# Reviewing a nanobody interface on a *Rhodococcus* PaaI thioesterase

Asp86 is the residue to look at first. It sits in a loop of the target, its acidic side chain open to a binder, beside a helix that offers Ser79, Leu82 and Gly83. Nearby strands add Ile39, Glu41, His46 and Pro47, and another loop contributes Ser23 and Ala24. The site is therefore a greasy patch edged with acid.

The target is a PaaI family thioesterase from *Rhodococcus opacus*, one of a family of enzymes that cleave thioester bonds. The binder is a nanobody, numbered sequentially along the chain shown rather than by an antibody scheme.

Target sequence: MNRRPPDGLTHAAAPFDADSGWSAIADDGFLGLVGPMWIREGSDGHPQFALECQAKHRNLGGVVQGGVLMTLADRALGSAALGLADTTNMATVQLDVHFVAPARIGDLVTVTPQLIRRTRDLMFMRADLVAADHVVATATGVFKPLHERTAADARRRADLAG

Starting binder sequence: QVQLQESGGGLVQAGGSLRLSCTVSGRILRFDDMGWFRQAAGKGREFVAAMGWKRDKTYHTDSVKGRFTISKDSAKNTMYLQMNSLKPEDTAVYYCAHAYGLGPIDKESFYNNWGQGTQVTVSS

Computed backbone of the complex, before any changes:
């Protein structure tokens, strides 16, 4: 099934079809409000992520709001870390984003996460956020793989809910 | 585009066993996730089990742990759900599902593609 680009967006390479290798991430929560966000397999077999910057993402000055880029960075780094870990649950401990150039409506911002270091308890990730040929932001993140909940964890959750 | 087809459902007495199959066609990436969900009459779809296709890690909801086992045969691009010690409350339409992105494998909204479902009926 062919998908058309959203109205008002035009790029030389559309990330929305099977020929580009991009697939839409399904999410009906906060990422769904910001998205769609896209994923594909990079040439080295690791994931790449993308977001099309649309009018809904603008700040009052007409450029992409920094929070949109932070959302993309968090999802991309966290998902890539999850793919490297032996768990199905991952928590963001820290995300640091430096905004170095404006991202503009119409840009396709791509993220190619890299592992900096893995310790027993933490994963350190980084990526540049790139629009066309230049970096608009840099990001680093610290992520904690969460293991299957133990009986103690289940009891604590029940206590907090009660 | 990934397409999914379930088989192996049917009628079984309580205490019995069934093995469901989900044949996957299309391009499957190394970080894709697969899952089983079920929907009893008049209820919403609920998570049963999931696995990372390449990560060889499996997850089961509490009510089926020890009774159901998710597995795969990579050569046949097929995912399985072995269901043992079946109970009447396991009666439902079972769906297999596939997601491209790395995310919360126990959430229905994470999954991009769904099979048509196969009925499992467990009689008392």
């Amino acid at each position: 099934m062919n998908r058309r680009p959203p109205d008002g967006l035009t790029h030389a390479a559309a990330p929305f079809d099977a020929d580009s290798g991009w697939s839409a991430i399904a999410d009906d929560g906060f990422l769904g409000l910001v998205g769609p966000m896209w994923i594909r397999e990079g040439s080295d077999g690791h994931p790449q992520f993308a977001l099309e910057c649309q009018a809904k993402h603008r700040n009052l000055g007409g450029v992409v709001q920094g929070g949109v880029l932070m959302t993309l960075a968090d999802r991309a780094l966290g998902s890539a870390a999850l793919g490297l870990a032996d768990t199905t649950n991952m928590a963001t401990v820290q995300l640091d984003v430096h905004f170095v150039a404006p991202a503009r409506i119409g840009d396709l911002v791509t993220v190619t996460p890299q592992l900096i270091r893995r310790t027993r308890d933490l994963m350190f990730m980084r990526a540049d956020l790139v629009a066309a040929d230049h970096v608009v932001a840099t990001a680093t993140g610290v992520f904690k793989p969460l293991h299957e909940r133990t009986a103690a964890d289940a009891r604590r959750r029940a206590d907090l809910a009660g | 585009q990934v397409q999914l087809q379930e088989s192996g459902g049917g009628l079984v007495q309580a205490g019995g066993s069934l093995r469901l199959s989900c044949t996957v066609s299309g391009r499957i990436l190394r970080f894709d996730d697969m899952g089983w969900f079920r929907q009893a009459a008049g209820k919403g779809r609920e998570f049963v089990a999931a696995m990372g296709w390449k990560r060889d890690k499996t997850y089961h909801t509490d009510s089926v742990k020890g009774r159901f086992t998710i597995s795969k045969d990579s050569a046949k691009n097929t995912m399985y759900l072995q269901m043992n010690s079946l109970k009447p409350e396991d009666t439902a339409v079972y769906y297999c599902a596939h997601a491209y992105g790395l995310g919360p494998i126990d959430k229905e909204s994470f999954y991009n593609n769904w099979g048509q479902g196969t009925q499992v009926t467990v009689s008392s």

In the starting model, CDR1 laid Phe31 over Ile39, Glu41, His46 and Pro47, while Arg30 rested on Gly45. From CDR2, Lys57 reached Asp86 and Tyr59 covered Thr88. In CDR3, Leu102 filled the space between Pro47, Ser79 and Gly83, with Tyr100 on Ser23, Ile105 on Thr88, and Ser109 and Asn112 bonding to Asp28 and the Ala24 backbone.

The structures are computed models, and whether each change helped or hurt binding is likewise a computed prediction that no experiment has checked.

## R27F and Y111V

This variant changed two binder residues of the starting design. Arg27, in CDR1, had no steady partner on the target, and Tyr111, in CDR3, only grazed Ala26.

In the R27F and Y111V variant, the binder's predicted hold on the target was weaker, so the starting design remained the working design. The model did not settle on a dependable placement for either new side chain, so contacts cannot explain the result. One possibility is that losing Arg27's positive charge mattered near an acidic site.

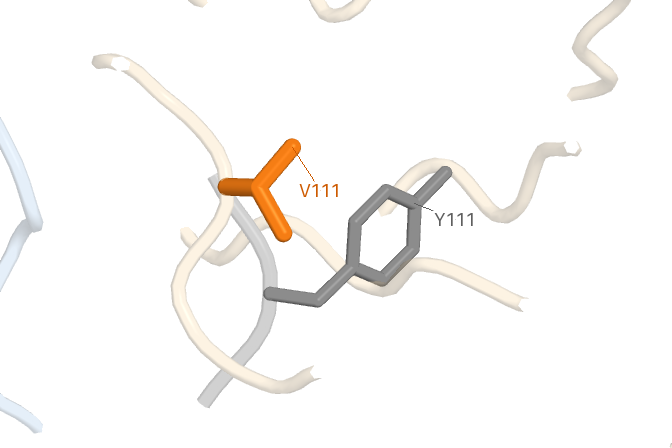
Close-up of Y111V, with no target residue close enough to be drawn. Only one of the repeated predictions is pictured each time, with dashes for its possible hydrogen bonds; the text follows the consensus of the predictions, so the two can differ.

## L29F and G101Q

Here Leu29 in CDR1, which lightly touched Glu41, became phenylalanine, and Gly101 in CDR3, which brushed Ile39, became glutamine.

For L29F with G101Q, predicted binding to the target was lower, and the working design stayed unchanged. Neither new residue was placed reliably. Glutamine is much bulkier than glycine and may have crowded the loop, but the model cannot show this.

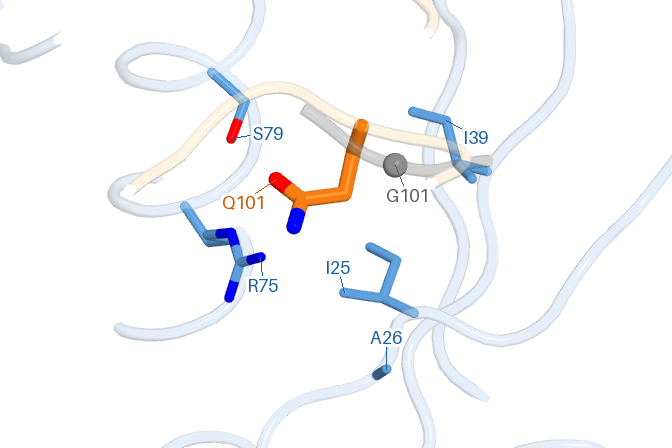
Close-up of G101Q, with target residues Ile25, Ala26, Ile39, Arg75 and Ser79.

## R30N and Y111S

Arg30, resting on the target's Gly45, was shortened to asparagine. Tyr111, with its slight touch on Ala26, was cut back to serine.

With R30N and Y111S, the binder was predicted to hold the target less firmly, and the working design was kept. Again the new contacts could not be read with confidence. Both mutations removed bulk, which may have left the target less well covered.

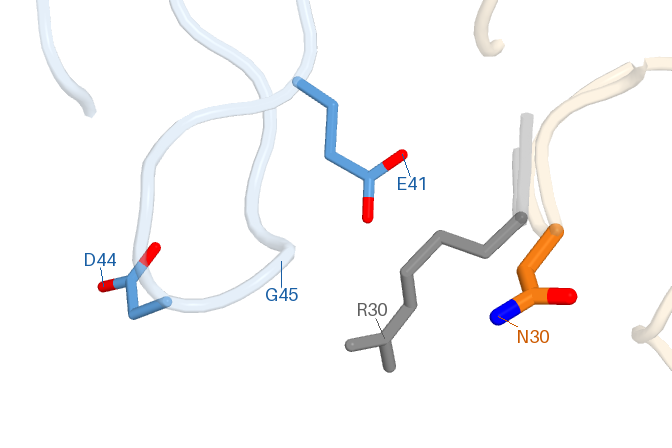
Close-up of R30N, laid onto the earlier design's pose, with target residues Glu41, Asp44 and Gly45.

## L29P and L102N

Leu29, near Glu41, became proline. Leu102, which lay against Pro47, Ser79 and Gly83 while its backbone hydrogen-bonded to Ser79, became asparagine.

Predicted affinity class for L29P with L102N: compromised. The starting design still stood. No trustworthy contacts emerged for the new residues, but a polar asparagine is probably a poor substitute for leucine in a largely greasy pocket.

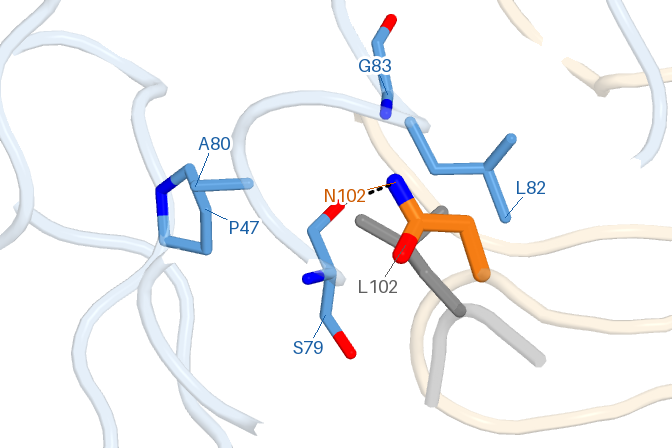
Close-up of L102N, with target residues Pro47, Ser79, Ala80, Leu82 and Gly83.

## L29F and K57H

Leu29 was again changed to phenylalanine, this time alongside a mutation in CDR2. There Lys57 lay against Asp86 and its side chain hydrogen-bonded to that residue's backbone; it became histidine.

In the L29F and K57H variant, the binder's predicted hold on the target was stronger, and this became the working design. Phe29 now covered Ser23, Ile39, Arg40 and Glu41, and His57 stayed on Asp86 with a hydrogen bond. The pose shifted too: Arg27 reached Gly21 and Ser23, and the backbone of Arg30 bonded to Glu41. The broad aromatic ring at 29 likely helped, though the two mutations were not separated.

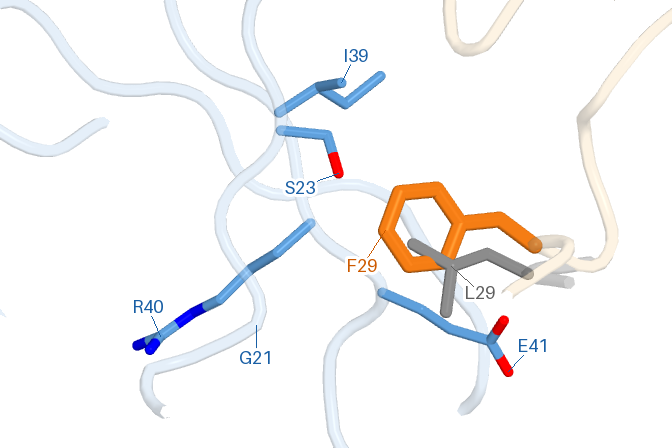
Close-up of L29F, with target residues Gly21, Ser23, Ile39, Arg40 and Glu41.

## H57K and L102F

This variant returned His57, bonded to Asp86, to lysine. It also enlarged Leu102, still set against Pro47, Ser79 and Gly83, to phenylalanine.

For H57K with L102F, predicted binding to the target was far lower, and the working design was retained. Lys57 made only slight contact with Asp86. Phe102 gained Leu82, but its backbone bond moved from Ser79 to Arg75, and the new CDR1 contacts of Arg27 and Arg30 disappeared. The larger ring may have forced the loop to shift.

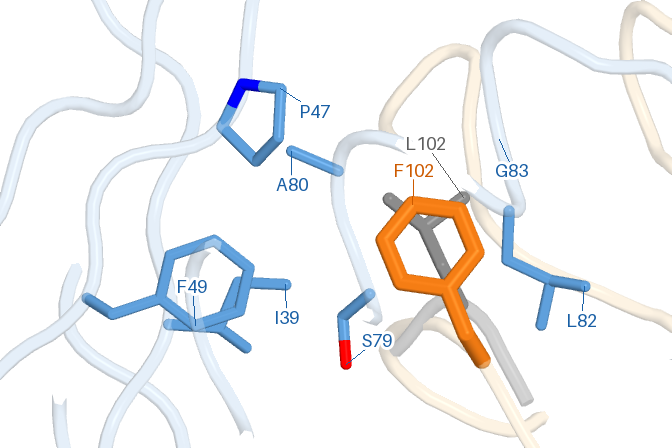
Close-up of L102F, with target residues Ile39, Pro47, Phe49, Ser79, Ala80, Leu82 and Gly83.

## R55V and I105V

Arg55 in CDR2 skimmed Leu82, Gly83 and Asp86, and Ile105 in CDR3 sat on Thr88. Both became valine.

With R55V and I105V, the binder was predicted to hold the target less firmly, leaving the working design in place. Val55 had no steady contact, Val105 touched Thr88 only lightly, and Arg27 lost its hydrogen bond to Ser23. Valine has no charge to offer Asp86, a likely part of the cost.

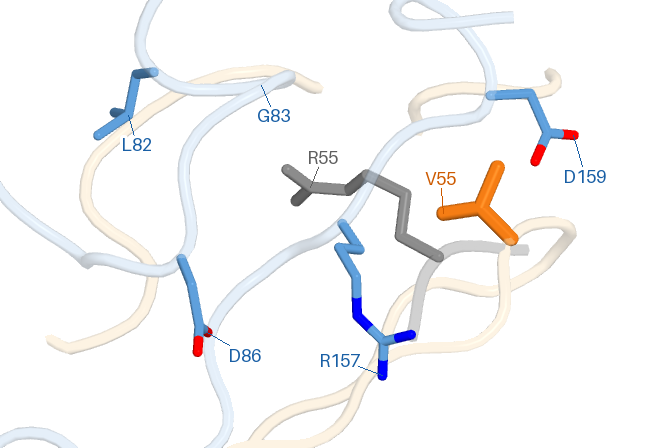
Close-up of R55V, with target residues Leu82, Gly83, Asp86, Arg157 and Asp159.

## F29V and Y111N

Phe29, spread across Ser23, Ile39, Arg40 and Glu41, was trimmed to valine. Tyr111, still just grazing Ala26, became asparagine.

Predicted affinity class for F29V with Y111N: severely compromised. The working design did not change. Val29 kept only Ser23, and Asn111 brushed Asp28. In the shifted pose Tyr59, Pro104 and Ile105 found new contacts, but the bonds from Arg30 to Glu41 and from Asn112 to Ala24 were lost. Valine is probably too small to cover what the ring had covered.

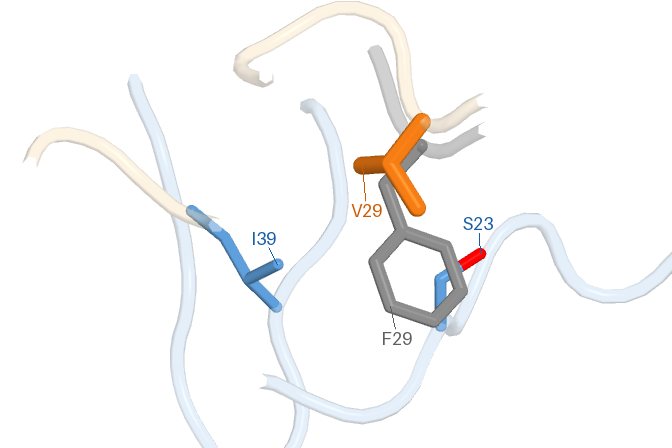
Close-up of F29V, the old binder laid onto the new pose, with target residues Ser23 and Ile39.

## Y59K and Y111N

Tyr59 in CDR2, which in the working design lay on Thr88 and Arg149, became lysine. Tyr111 was once more changed to asparagine from its light contact with Ala26.

In the Y59K and Y111N variant, the binder's predicted hold on the target was much weaker, so the working design carried on. Lys59 moved to Glu148, while Asn111 still only grazed Ala26. Leu102 gave up Pro47 and Gly83 for Ile25, and Asn112 lost its bond to Ala24. Lysine's charge suits Glu148 but not neighboring Arg149, and it lacks tyrosine's ring.

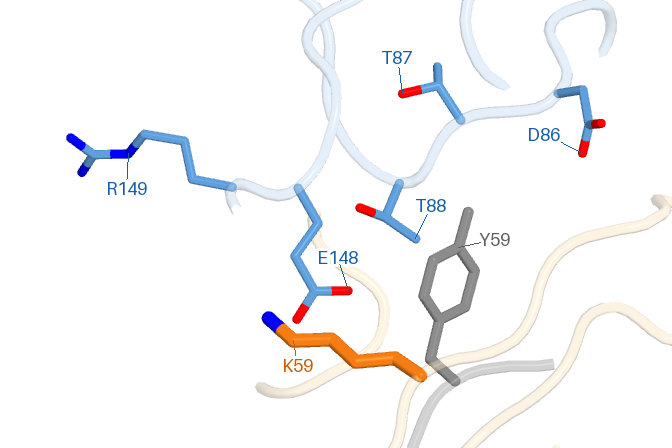
Close-up of Y59K, with target residues Asp86, Thr87, Thr88, Glu148 and Arg149.

## R30L and Y59R

Arg30, whose backbone bonded to Glu41, became leucine. Tyr59, on Thr88 and Arg149, became arginine.

For R30L with Y59R, predicted binding to the target was lower, and the working design held its place. Arg59 formed a salt bridge with Glu148, but Leu30 merely touched Gly45. Elsewhere Arg27 lost its bond to Ser23, Phe29 left Arg40, and His57 no longer lay against Asp86. One new salt bridge apparently did not repay those losses.

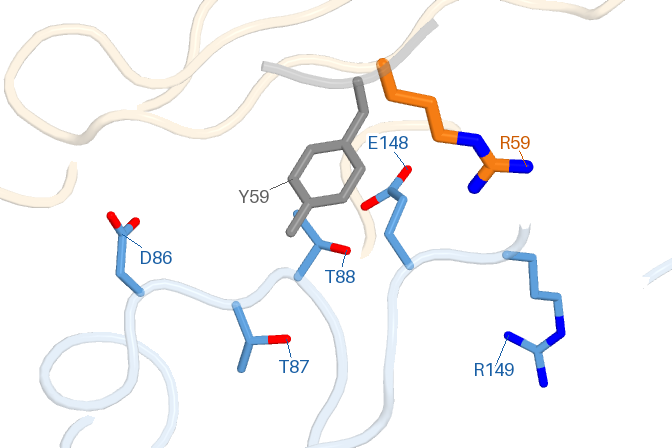
Close-up of Y59R, with target residues Asp86, Thr87, Thr88, Glu148 and Arg149.

## R55S and Y59P

Arg55, skimming Leu82, Gly83 and Asp86, became serine, and Tyr59, on Thr88 and Arg149, became proline.

With R55S and Y59P, the binder was predicted to hold the target far less firmly. The working design was kept. Neither replacement made steady contact. His60 moved onto Thr87 and Thr88, but Arg27 left Gly21, and the bonds from Arg30 to Glu41 and His57 to Asp86 were lost. Both new side chains are probably too small to reach what their predecessors reached.

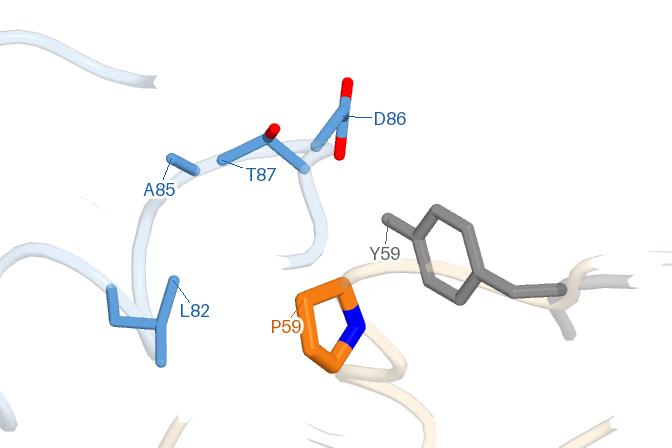
Close-up of Y59P, the old binder laid onto the new pose, with target residues Leu82, Ala85, Asp86 and Thr87.

## Y100L and G103L

Two CDR3 residues became leucine: Tyr100, which lay on Ser23, and Gly103, which brushed Leu82 and Thr88.

Predicted affinity class for Y100L with G103L: heavily compromised. The working design was unaltered. Yet Leu100 kept Ser23 and added Ile39, Leu103 settled on Ile25, and Phe110 reached Asp27; the only listed loss was Arg27's bond to Ser23. The contacts do not account for so large a drop. A side chain in place of glycine may have strained the loop.

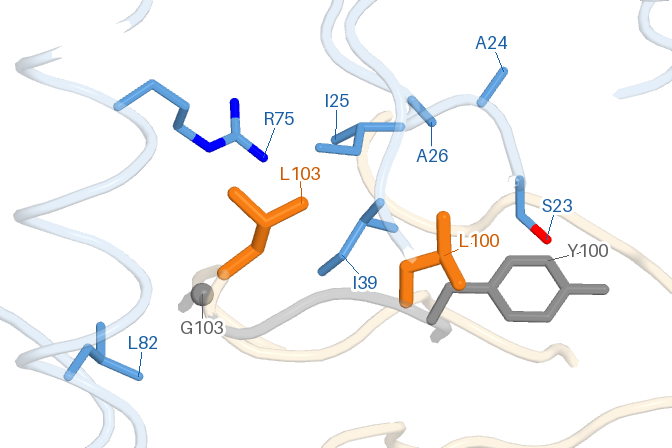
Close-up of Y100L and G103L, with target residues Ser23, Ala24, Ile25, Ala26, Ile39, Arg75 and Leu82.

## F29L and L102I

Phe29, on Ser23, Ile39, Arg40 and Glu41, went back to leucine. Leu102, on Pro47, Ser79 and Gly83, became its isomer isoleucine.

In the F29L and L102I variant, the binder's predicted hold on the target was weaker, and the working design remained. Ile102 kept its contacts, including the backbone bond to Ser79, and added Leu82. Leu29 kept only Arg40, and Arg27 lost Gly21 and Ser23. The missing ring at 29 is the likelier cause, though the pair was not tested apart.

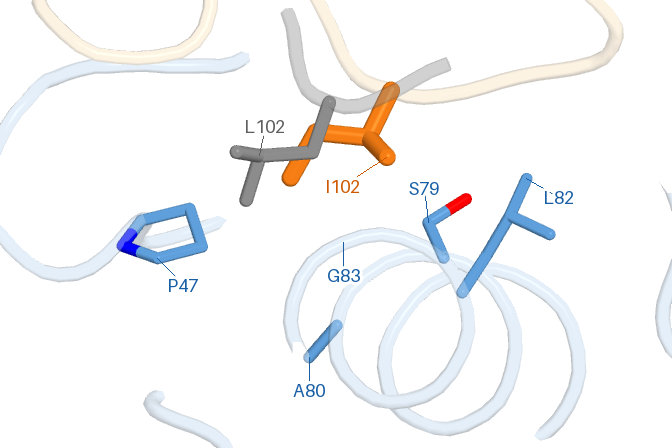
Close-up of L102I, with target residues Pro47, Ser79, Ala80, Leu82 and Gly83.

## H57K and F110L

His57, bonded to Asp86, was again returned to lysine. Phe110 in CDR3, lightly touching Ala26, became leucine.

For H57K with F110L, predicted binding to the target was lower, and the working design was not replaced. Lys57 still lay on Asp86 but without the hydrogen bond. Leu110 grazed Ala26, Asp27 and Arg75, while Arg27 and Arg30 lost their bonds to Ser23 and Glu41. Losing the polar link to Asp86 may have contributed.

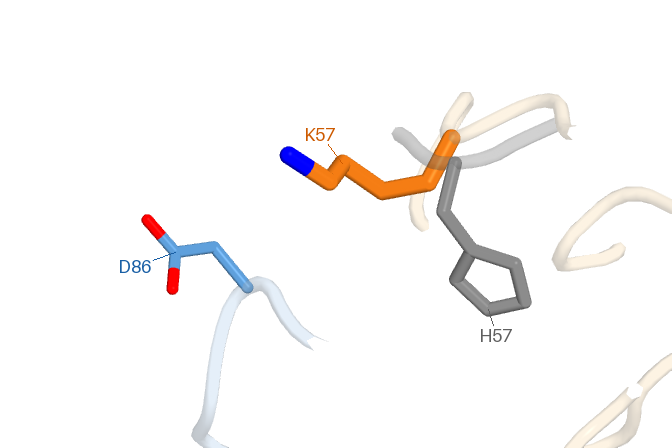
Close-up of H57K, with target residue Asp86.

## R30S and I105N

Arg30, bonded to Glu41 through its backbone, became serine. Ile105, resting on Thr88, became asparagine.

With R30S and I105N, the binder was predicted to hold the target more firmly, and this variant became the working design. Ser30 kept the backbone bond to Glu41 and added one from its side chain. Asn105 barely met Thr88, and Leu102 gave up Gly83. Serine's small hydroxyl probably suits acidic Glu41, although the share owed to each mutation is unknown.

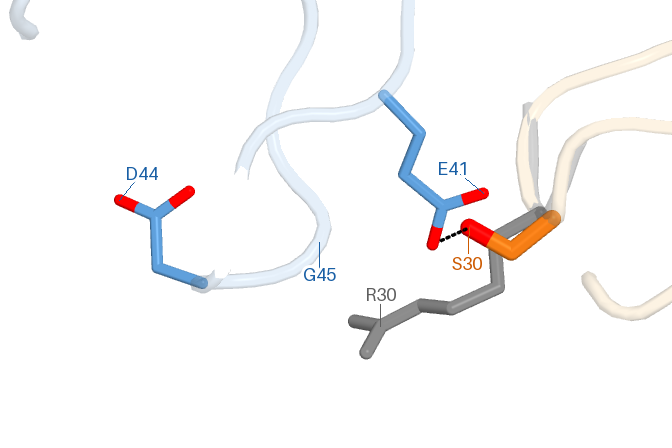
Close-up of R30S, with target residues Glu41, Asp44 and Gly45.

## G52R and L102F

Gly52 in CDR2, without a steady target contact, became arginine. Leu102, now on Pro47 and Ser79 with its backbone bond to Ser79, was again enlarged to phenylalanine.

Predicted affinity class for G52R with L102F: badly compromised. The working design was left as it stood. Arg52 bonded to the Thr87 backbone, and Phe102 regained Gly83 but lost the bond to Ser79. Arg27 lost its contacts with Ala18, Gly21 and Trp22. The two bulkier side chains may have pushed the binder out of its earlier fit.

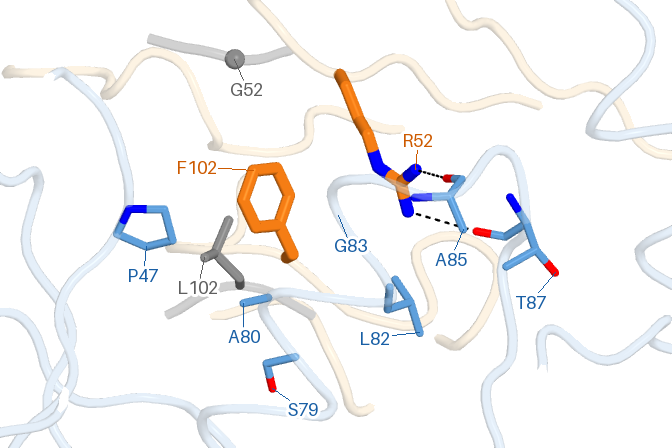
Close-up of L102F and G52R, with target residues Pro47, Ser79, Ala80, Leu82, Gly83, Ala85 and Thr87.

## The design that stands

The best design overall carries L29F, R30S, K57H and I105N. It is predicted to bind far better than the start, with moderate confidence in its modelled interface.

Final binder sequence: QVQLQESGGGLVQAGGSLRLSCTVSGRIFSFDDMGWFRQAAGKGREFVAAMGWKRDHTYHTDSVKGRFTISKDSAKNTMYLQMNSLKPEDTAVYYCAHAYGLGPNDKESFYNNWGQGTQVTVSS

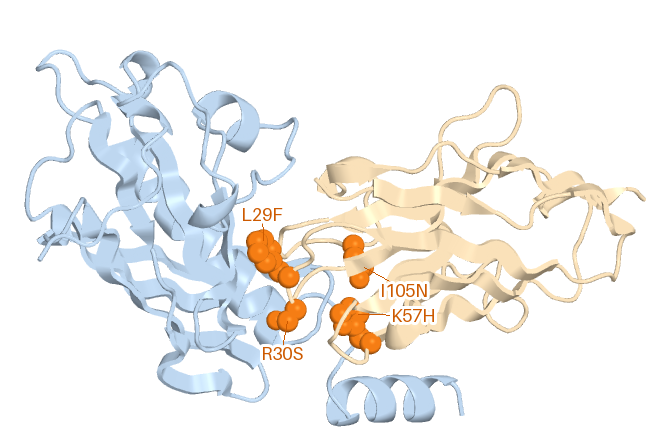
The whole final complex, target in pale blue and binder in pale orange, with the side chains that differ from the start as orange spheres.

## What this target wants from a binder

Every variant changed two residues together, so these lessons describe tendencies, not isolated effects.

The predictions favor an aromatic residue at 29, where phenylalanine covers Ser23, Ile39, Arg40 and Glu41. Valine and leucine both covered less in variants that fell back, yet phenylalanine did not rescue the pairing with G101Q. Phe31, never changed, lies beside it on the same strands.

At 30, a small hydroxyl facing Glu41 looks best; asparagine and leucine appeared only in losing pairs. At 57, histidine bonded to Asp86 is favored over lysine, which lost ground both times it returned. Arg55 seems worth keeping: the final model gives it a salt bridge with Asp86, and valine and serine both accompanied losses.

Tyr59 is best left aromatic, since lysine, arginine and proline all came with weaker predictions. Leu102 suits the pocket by Pro47 and Ser79; asparagine, isoleucine and phenylalanine never improved it. Arg27 also deserves protection for its bonds around Ser23, and Asn112 for its bond to Ala24, though the latter was never mutated.

Avoid adding bulk at glycines 52, 101 and 103, and avoid trimming Tyr111, despite its faint contact. Position 105 remains open: valine came with a loss and asparagine with a gain. Testing the paired mutations singly would be the most useful next step.